The starting design is a 75-residue minibinder that sits against a helical face of a bacterial nitrile hydratase accessory protein.

Target sequence: MSGDHHHNCDCDHDHDDEGQHSHAAAGVENPAVIDMFGLDPSTDQVLLVMQEDRPWDDSDLRLHELQEKFNAYVSFLLDGEMIAEHPELSAKRARIELHCAEMPDERAIELLGIIHDQLALQEIGMEVVVADAGGCGSGCTCHGS

Starting binder sequence: SELVRVRREDLYYLLKYMYPPSEEAEAVLRRIREMGDIEVPFEELREFFRQLRIARRRGDEEAMRRIAEEFLRAR

A model of the two together, with the target as the first chain:
């Protein structure tokens, strides 16, 4: 676990271990980390991104991880964490993107749809971007490369 | 305050994956399966999920259980 001072990894935790950047790096499997956070200049929205590079395995564990990751992201947006560090963003709308290497399985798609609808009640957008999908399924917005 | 409709099935899945697997979690989920859709003031729903997020972030599973049970009891 070297590279704890690789400086380009921006975790929201201080000094968790030698490198909060090690296995605490990006990915849906690590709900303690905001994988990417910034202002999207094309939409003037706060943009949060989470990465899921693992194949989907139709398991309850992956759905738990997904919900926990979204829970942490929503907490950052709504429960004071973002505003405390970036008060200038308080009036902007936010969007969360889940970037997947592969199309999510049916159970994950169902959970994501429910999360999408719940976030919409709080005016938080949600999109699923699949890197190698070739196309999008109905109900999710895909941003294939 | 305005009322929002929450489908039972949506509530079930949101809570199912917020809880670590346990007998207490299964009891809460079973309670949800036996109820219908609910209508709840938006502010109450927002506070419910806010309390759950805070408790989950702290790893306080007992608080999560109490928050969910109190919310469901009021329905």
């Amino acid at each position: 676990m070297s590279g704890d001072h690789h400086h380009n990894c921006d975790c929201d935790h201080d000094h968790d271990d030698e490198g909060q950047h090690s296995h605490a790096a990006a990915g849906v499997e690590n709900p303690a980390v905001i994988d990417m956070f910034g202002l999207d200049p094309s939409t003037d929205q706060v943009l949060l991104v989470m990465q899921e590079d693992r194949p989907w395995d139709d398991s309850d564990l992956r759905l738990h991880e997904l919900q926990e990751k979204f829970n942490a992201y929503v907490s950052f947006l709504l429960d004071g964490e973002m505003i405390a560090e970036h008060p200038e963003l308080s009036a902007k709308r936010a969007r969360i993107e889940l970037h997947c290497a592969e199309m999510p399985d049916e159970r994950a798609i169902e959970l994501l749809g429910i999360i999408h609808d719940q976030l919409a009640l709080q005016e938080i957008g949600m999109e699923v971007v699949v890197a190698d999908a070739g196309g999008c399924g109905s109900g999710c917005t895909c941003h294939g490369s | 305050s305005e009322l929002v409709r929450v489908r039972r099935e949506d509530l079930y899945y949101l809570l199912k994956y917020m809880y670590p697997p346990s007998e207490e979690a299964e009891a809460v989920l079973r309670r949800i399966r036996e109820m219908g859709d609910i209508e709840v003031p938006f502010e109450e729903l927002r506070e419910f999920f806010r309390q759950l997020r805070i408790a989950r972030r702290r790893g306080d599973e007992e608080a999560m259980r109490r928050i969910a049970e109190e919310f469901l009891r009021a329905r």

The binder's helix 1 lies across target Ile114 and reaches toward target His64, which the following loop also touches. Its helix 3 presents arginines to target Glu68, Asp79 and Glu81. All structures and binding effects here come from computation, not measurement. Each step edits the template, meaning the best design so far.

## Step 1: Tyr17Arg

Binder Tyr17, in helix 1, hydrogen-bonds to target Asp60 and Arg107, makes a backbone hydrogen bond with His64, and rests against Asp60, Leu63, His64, Gln67 and Leu111. The Tyr17Arg variant is predicted to be far less able to bind the target. No reliable pose emerges. Arginine probably fills the ring's space poorly and brings positive charge near target Arg107.

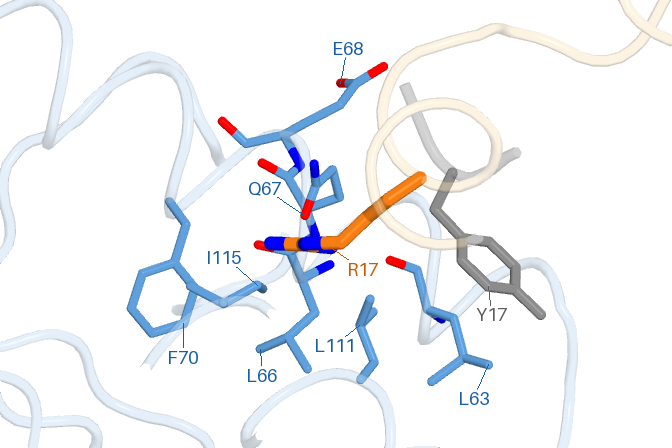
Tyr17Arg laid onto the template's pose, with the old side chain gray, the new one orange and target residues, including Leu63, Gln67 and Leu111, blue. Here and below, any dashes link polar atoms that lie close in one sampled model; some don't hold up in repeat predictions, and the text doesn't count them.

## Step 2: Leu14Ser/Arg56Asn

Binder Leu14, in helix 1, packs against target Ile114 and Gln118, while Arg56, in helix 3, pairs with target Glu68. Predicted status of Leu14Ser/Arg56Asn: affinity greatly diminished versus the template. The variant cannot be placed with confidence. Lost hydrophobic packing, a lost salt bridge or both could be responsible.

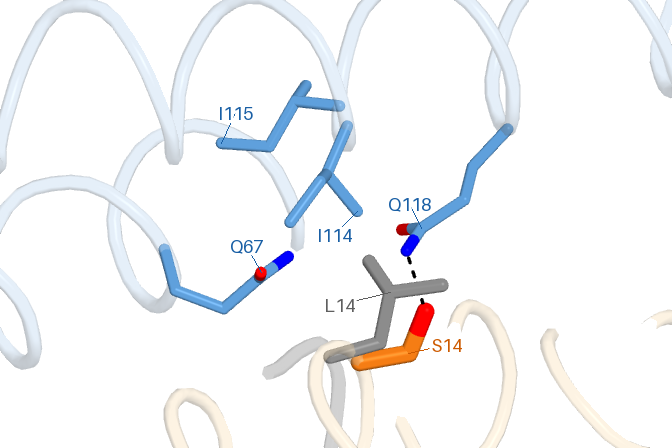
Leu14Ser beside target Gln67, Ile114, Ile115 and Gln118.

## Step 3: Tyr17Asn/Tyr19Gln

These edits replace the binder's ring at target Leu63 and Leu111, along with loop residue Tyr19, which has a backbone hydrogen bond with target His64. Under Tyr17Asn/Tyr19Gln, computed affinity goes down sharply. The binding geometry is uncertain. Asparagine is probably too short to span the contacts of Tyr17, though the loop edit may contribute.

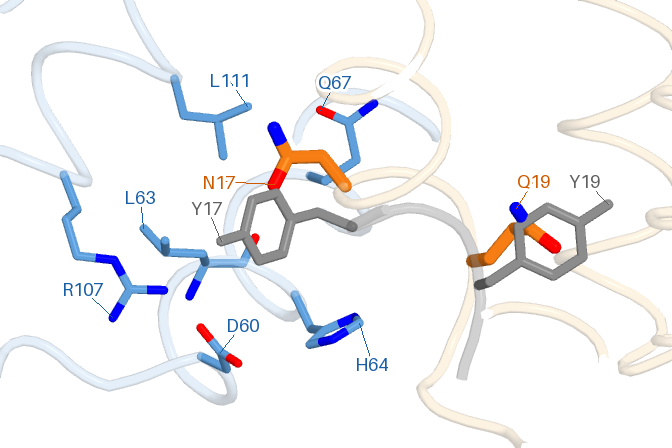
Tyr17Asn/Tyr19Gln on the template's pose, near target Asp60, His64 and Arg107.

## Step 4: Tyr13Leu

Binder Tyr13, in helix 1, leans on target Ile114. Judged against the template, the Tyr13Leu variant's modelled hold on the target is far firmer, and it becomes the template. Leu13 keeps the contact with target Ile114 and adds Glu110, while binder Met18 eases off target Gln67. A compact, helix-favoring leucine may seat against the target helix better than a bulky ring.

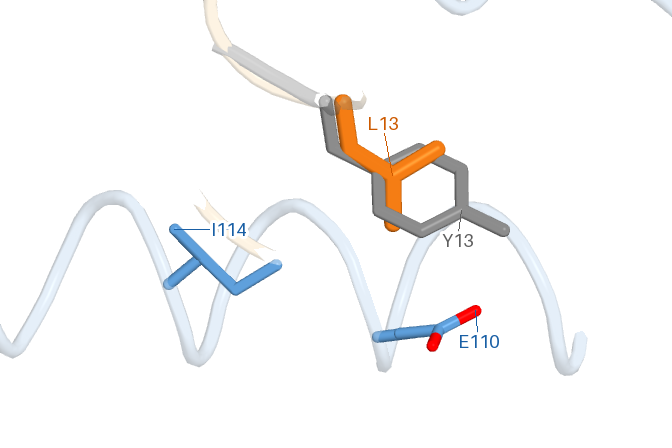
Tyr13Leu beside target Glu110 and Ile114.

## Step 5: Asp10Ser/Phe49His

Binder Asp10, in helix 1, also rests on target Ile114, and Phe49, in helix 3, grazes target Gln118. Asp10Ser/Phe49His is expected to leave the binder far less able to bind. No dependable pose results. Serine may give up packing, or the more polar histidine may unsettle helix 3.

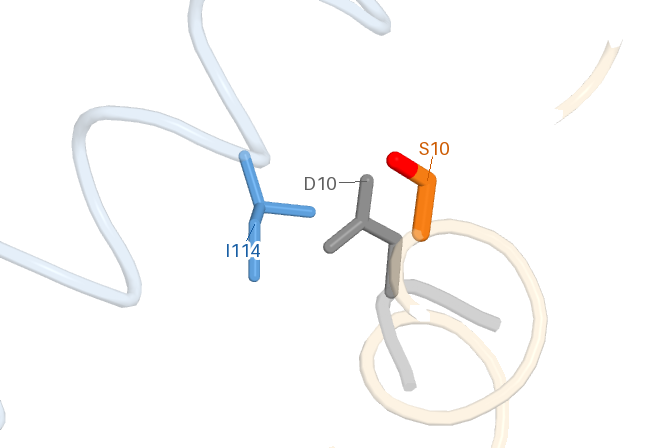
Asp10Ser beside target Ile114.

## Step 6: Asp10Val

Here binder Asp10, against target Ile114, changes alone. Predicted status of Asp10Val: affinity much diminished versus the template. The variant finds no clear placement, although valine looks like a natural partner for isoleucine. Its branching may suit the helix poorly, or the aspartate's charge may matter in ways the contacts do not show.

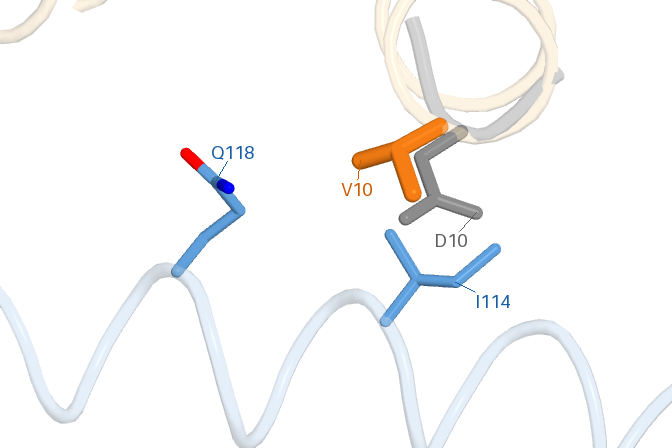
Asp10Val on the template's pose, near target Ile114 and Gln118.

## Step 7: Tyr17Leu/Phe42Leu

Binder Tyr17 bonds to target Asp60 and Arg107, and Phe42, in helix 3, lies against target Leu121 and Gln122. Under Tyr17Leu/Phe42Leu, predicted affinity falls steeply. New contacts cannot be assigned. Leucine cannot make the tyrosine's side-chain hydrogen bonds, a plausible cause, but neither edit is tested alone.

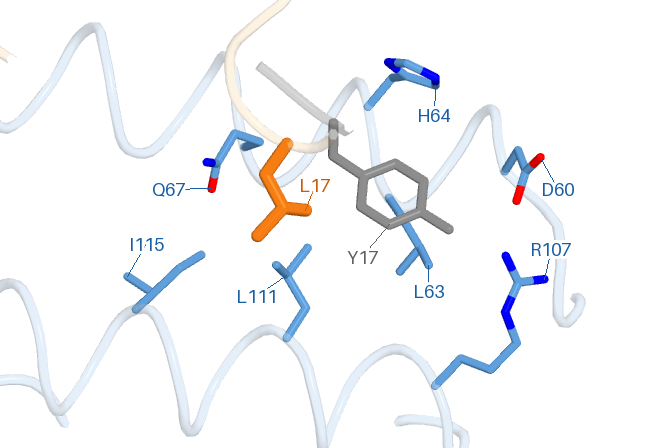
Tyr17Leu on the template's pose, near target Asp60, Leu63 and Arg107.

## Step 8: Arg50Leu

Binder Arg50, in helix 3, only brushes target Asp79. Judged against the template, the Arg50Leu variant's computed hold is far looser, and its pose is unresolved. So slight a contact does not explain the loss, though positive charge near this acidic patch may help at a distance.

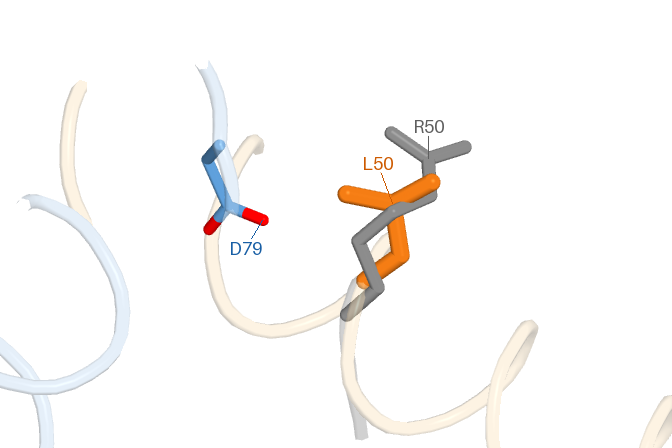
Arg50Leu on the template's pose, near target Asp79.

## Step 9: Leu14Ile/Tyr17Leu

In this template, binder Leu14 has a backbone hydrogen bond with target Gln67 besides touching Ile114 and Gln118. Binder Tyr17 bridges target Asp60 and Arg107. The Leu14Ile/Tyr17Leu variant is predicted to be much less able to bind, and has no convincing pose. Sharing Tyr17Leu with step 7 casts suspicion on that edit without clearing the isoleucine.

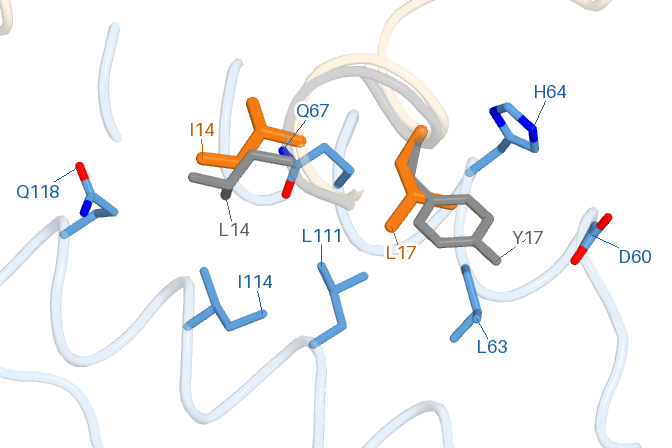
Leu14Ile/Tyr17Leu on the template's pose, near target His64, Gln67 and Ile114.

## Step 10: Tyr17Ser/Ile54Glu

Binder Tyr17 fits against target Leu63, His64 and Leu111, whereas Ile54, in helix 3, has no lasting target contact. Modelled status of Tyr17Ser/Ile54Glu: affinity greatly diminished versus the template. No trustworthy complex emerges. Serine would probably leave the ring's space empty, and glutamate could disturb the binder's fold or repel the acidic target surface.

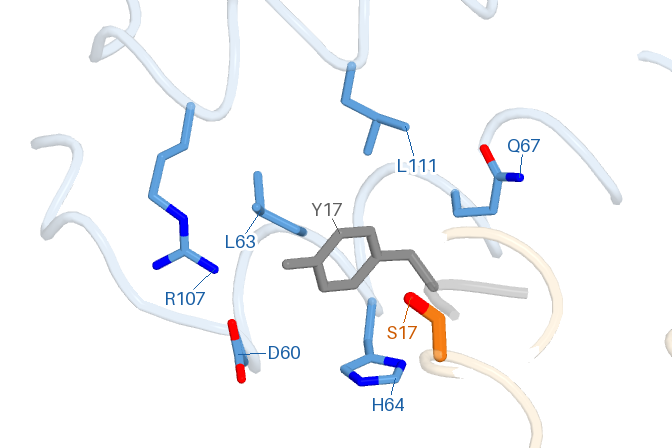
Tyr17Ser on the template's pose, near target Asp60, His64 and Leu111.

## Step 11: Phe42Trp/Arg53Gln

In helix 3, binder Phe42 touches target Leu121 and Gln122. Binder Arg53 lies along target Asn71 and Val74 and forms a salt bridge with Asp79. Under Phe42Trp/Arg53Gln, expected affinity drops markedly, and the placement is unclear. Glutamine lacks the charge for that bridge and tryptophan may crowd its neighbors, so either could be the cause.

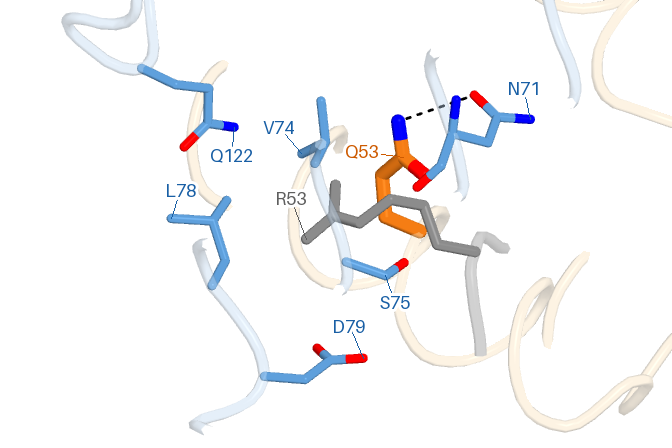
Arg53Gln beside target Asn71, Val74 and Asp79.

## Step 12: Met18Phe/Phe49Val

Binder Met18, in helix 1, skims target Gln67 and Asn71, as binder Phe49 does target Gln118. Against the template, the Met18Phe/Phe49Val variant's predicted hold is much looser. It has no settled pose, and these faint contacts explain little. Altered packing within the binder is one possibility.

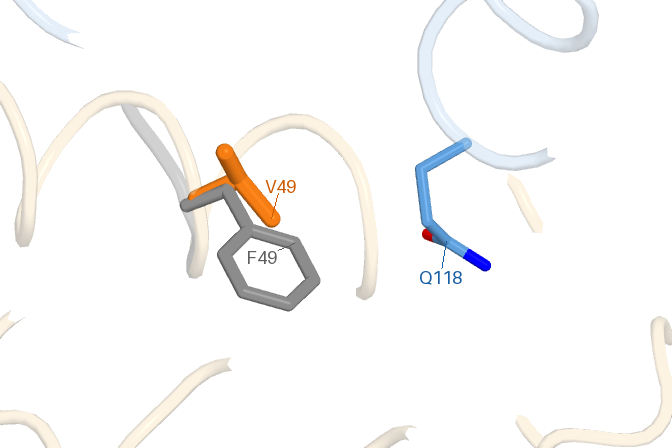
Phe49Val on the template's pose, near target Gln118.

## Step 13: Met18Gln/Phe49Trp

The same two binder residues, lightly touching target Gln67, Asn71 and Gln118, take different replacements. Met18Gln/Phe49Trp is computed to leave the binder far less able to bind. Yet binder Gln18 packs against target Gln67 and hydrogen-bonds to Asn71, and binder Trp49 hydrogen-bonds to target Gln118. The backbone bond between binder Leu14 and target Gln67 disappears. The contacts do not readily explain the result, but new polar bonds may fail to repay the cost of displacing water.

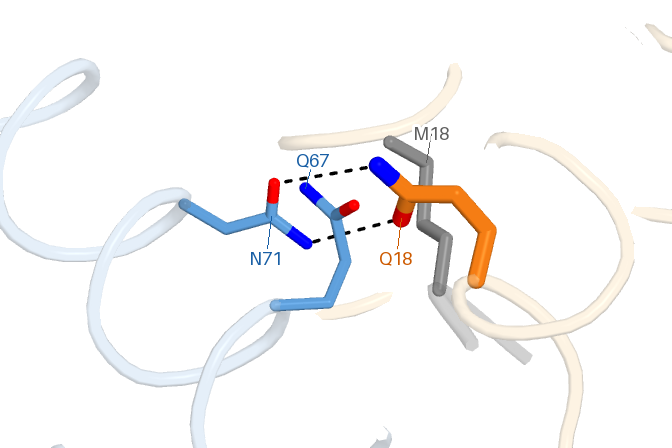
Met18Gln beside target Gln67 and Asn71.

## Step 14: Tyr19Phe/Arg57Lys

Binder Tyr19 makes the loop's backbone bond with target His64, and in this template Arg57, in helix 3, hydrogen-bonds to target Ser75. Predicted status of Tyr19Phe/Arg57Lys: affinity improved over the template, so both edits carry forward. Phe19 keeps the backbone bond, which needs no hydroxyl. Lys57 forms a salt bridge with target Glu81, as Arg57 does in the starting design. That pairing may help, though the edits cannot be separated.

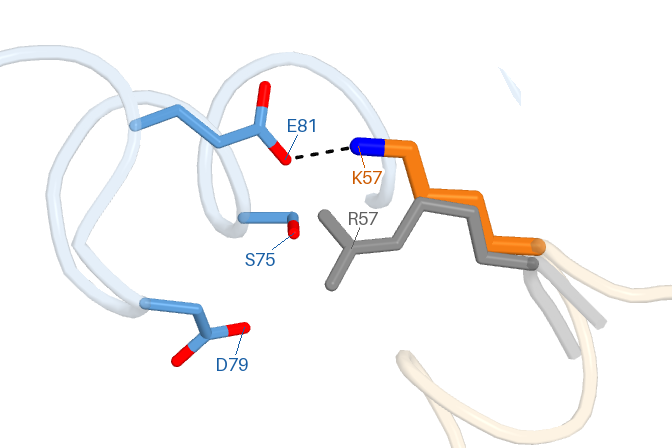
Arg57Lys beside target Ser75, Asp79 and Glu81.

## Step 15: Lys16Asn/Met18Asn

In helix 1, binder Lys16 sits near the likewise positive target Arg107, and binder Met18 again rests on target Gln67. Under Lys16Asn/Met18Asn, modelled affinity goes far down, with no reliable pose. Any relief of repulsion may be outweighed by lost packing or by asparagine's poor fit in helices.

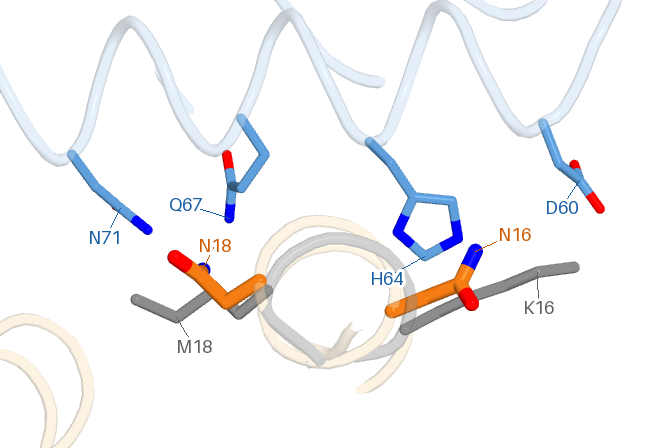
Lys16Asn/Met18Asn on the template's pose, near target Asp60, His64, Gln67 and Asn71.

## Step 16: Phe42Lys/Arg46Lys

Binder Phe42 covers target Leu121 and Gln122, while Arg46, one turn along helix 3, just reaches target Gln122. Judged against the template, the Phe42Lys/Arg46Lys variant's predicted hold is firmer, and both edits are kept. Lys42 lies against target Leu121 and Lys46 against target Gln122. The lysines may share the packing through their carbon chains while their charged tips stay in water.

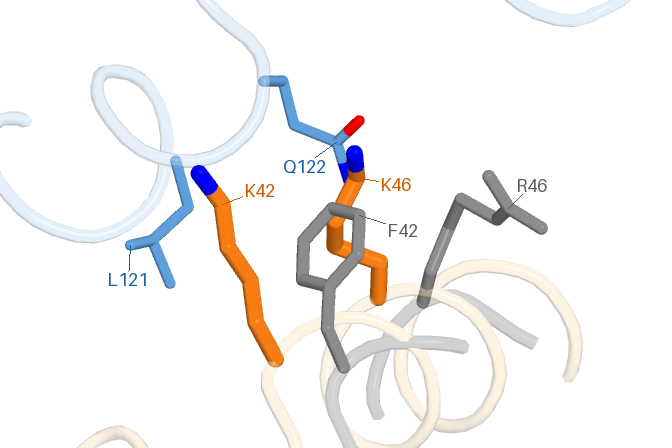
Phe42Lys/Arg46Lys beside target Leu121 and Gln122.

## Step 17: Arg56Lys

Binder Arg56 forms a salt bridge with target Glu68. Arg56Lys is expected to leave the binder about as able to bind, and the template keeps arginine. Lys56 touches target Glu68 without the bridge, binder Leu14 regains its backbone bond with target Gln67, and binder Met18 meets target Asn71. These changes may roughly cancel.

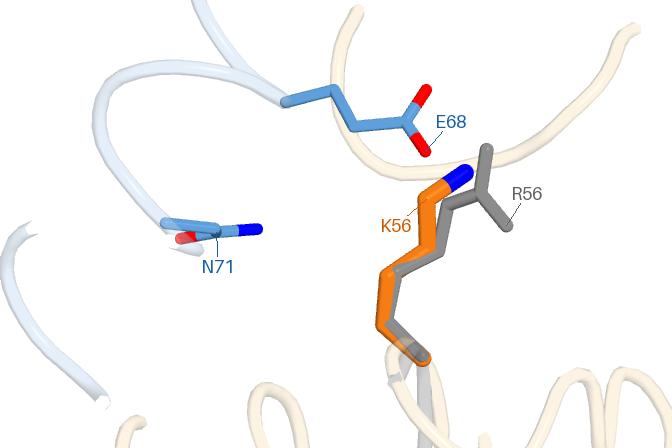
Arg56Lys beside target Glu68 and Asn71.

## The resulting design

The best design carries Tyr13Leu/Tyr19Phe/Phe42Lys/Arg46Lys/Arg57Lys. It is predicted to bind far better than the start, with a confidently modelled interface.

Final sequence: SELVRVRREDLYLLLKYMFPPSEEAEAVLRRIREMGDIEVPKEELKEFFRQLRIARKRGDEEAMRRIAEEFLRAR

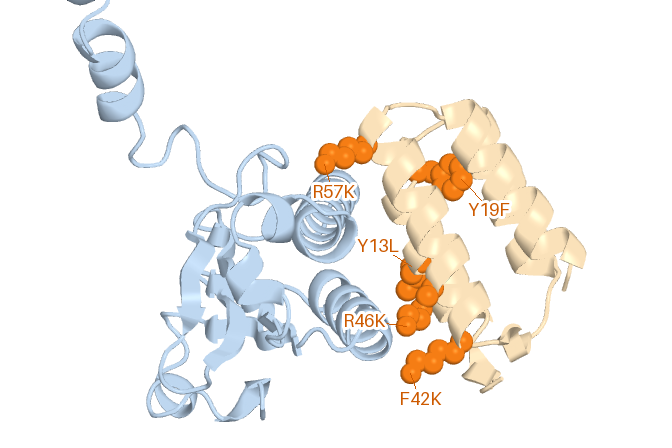
The final complex, with the target pale blue, the binder pale orange and side chains that differ from the start as orange spheres.

On binder helix 1, the predictions favor tyrosine at 17, packed among target Leu63, His64, Gln67 and Leu111 and bonded to Asp60 and Arg107. Around target Ile114 they favor binder Asp10, Leu13 and Leu14. In the loop, phenylalanine serves at 19.

On helix 3, they favor positive side chains at 50, 53, 56 and 57, facing target Asp79, Glu68 and Glu81, with arginine and lysine about equal at 56. Paired lysines at 42 and 46 suit target Leu121 and Gln122.

The predictions argue against replacing binder Tyr17, and against Asp10Val or Arg50Leu. Variants altering binder Leu14, Met18, Phe49 or Arg53 also fare poorly, though always alongside another edit. A faint contact does not make a residue safe to change, and added hydrogen bonds do not ensure better predicted binding.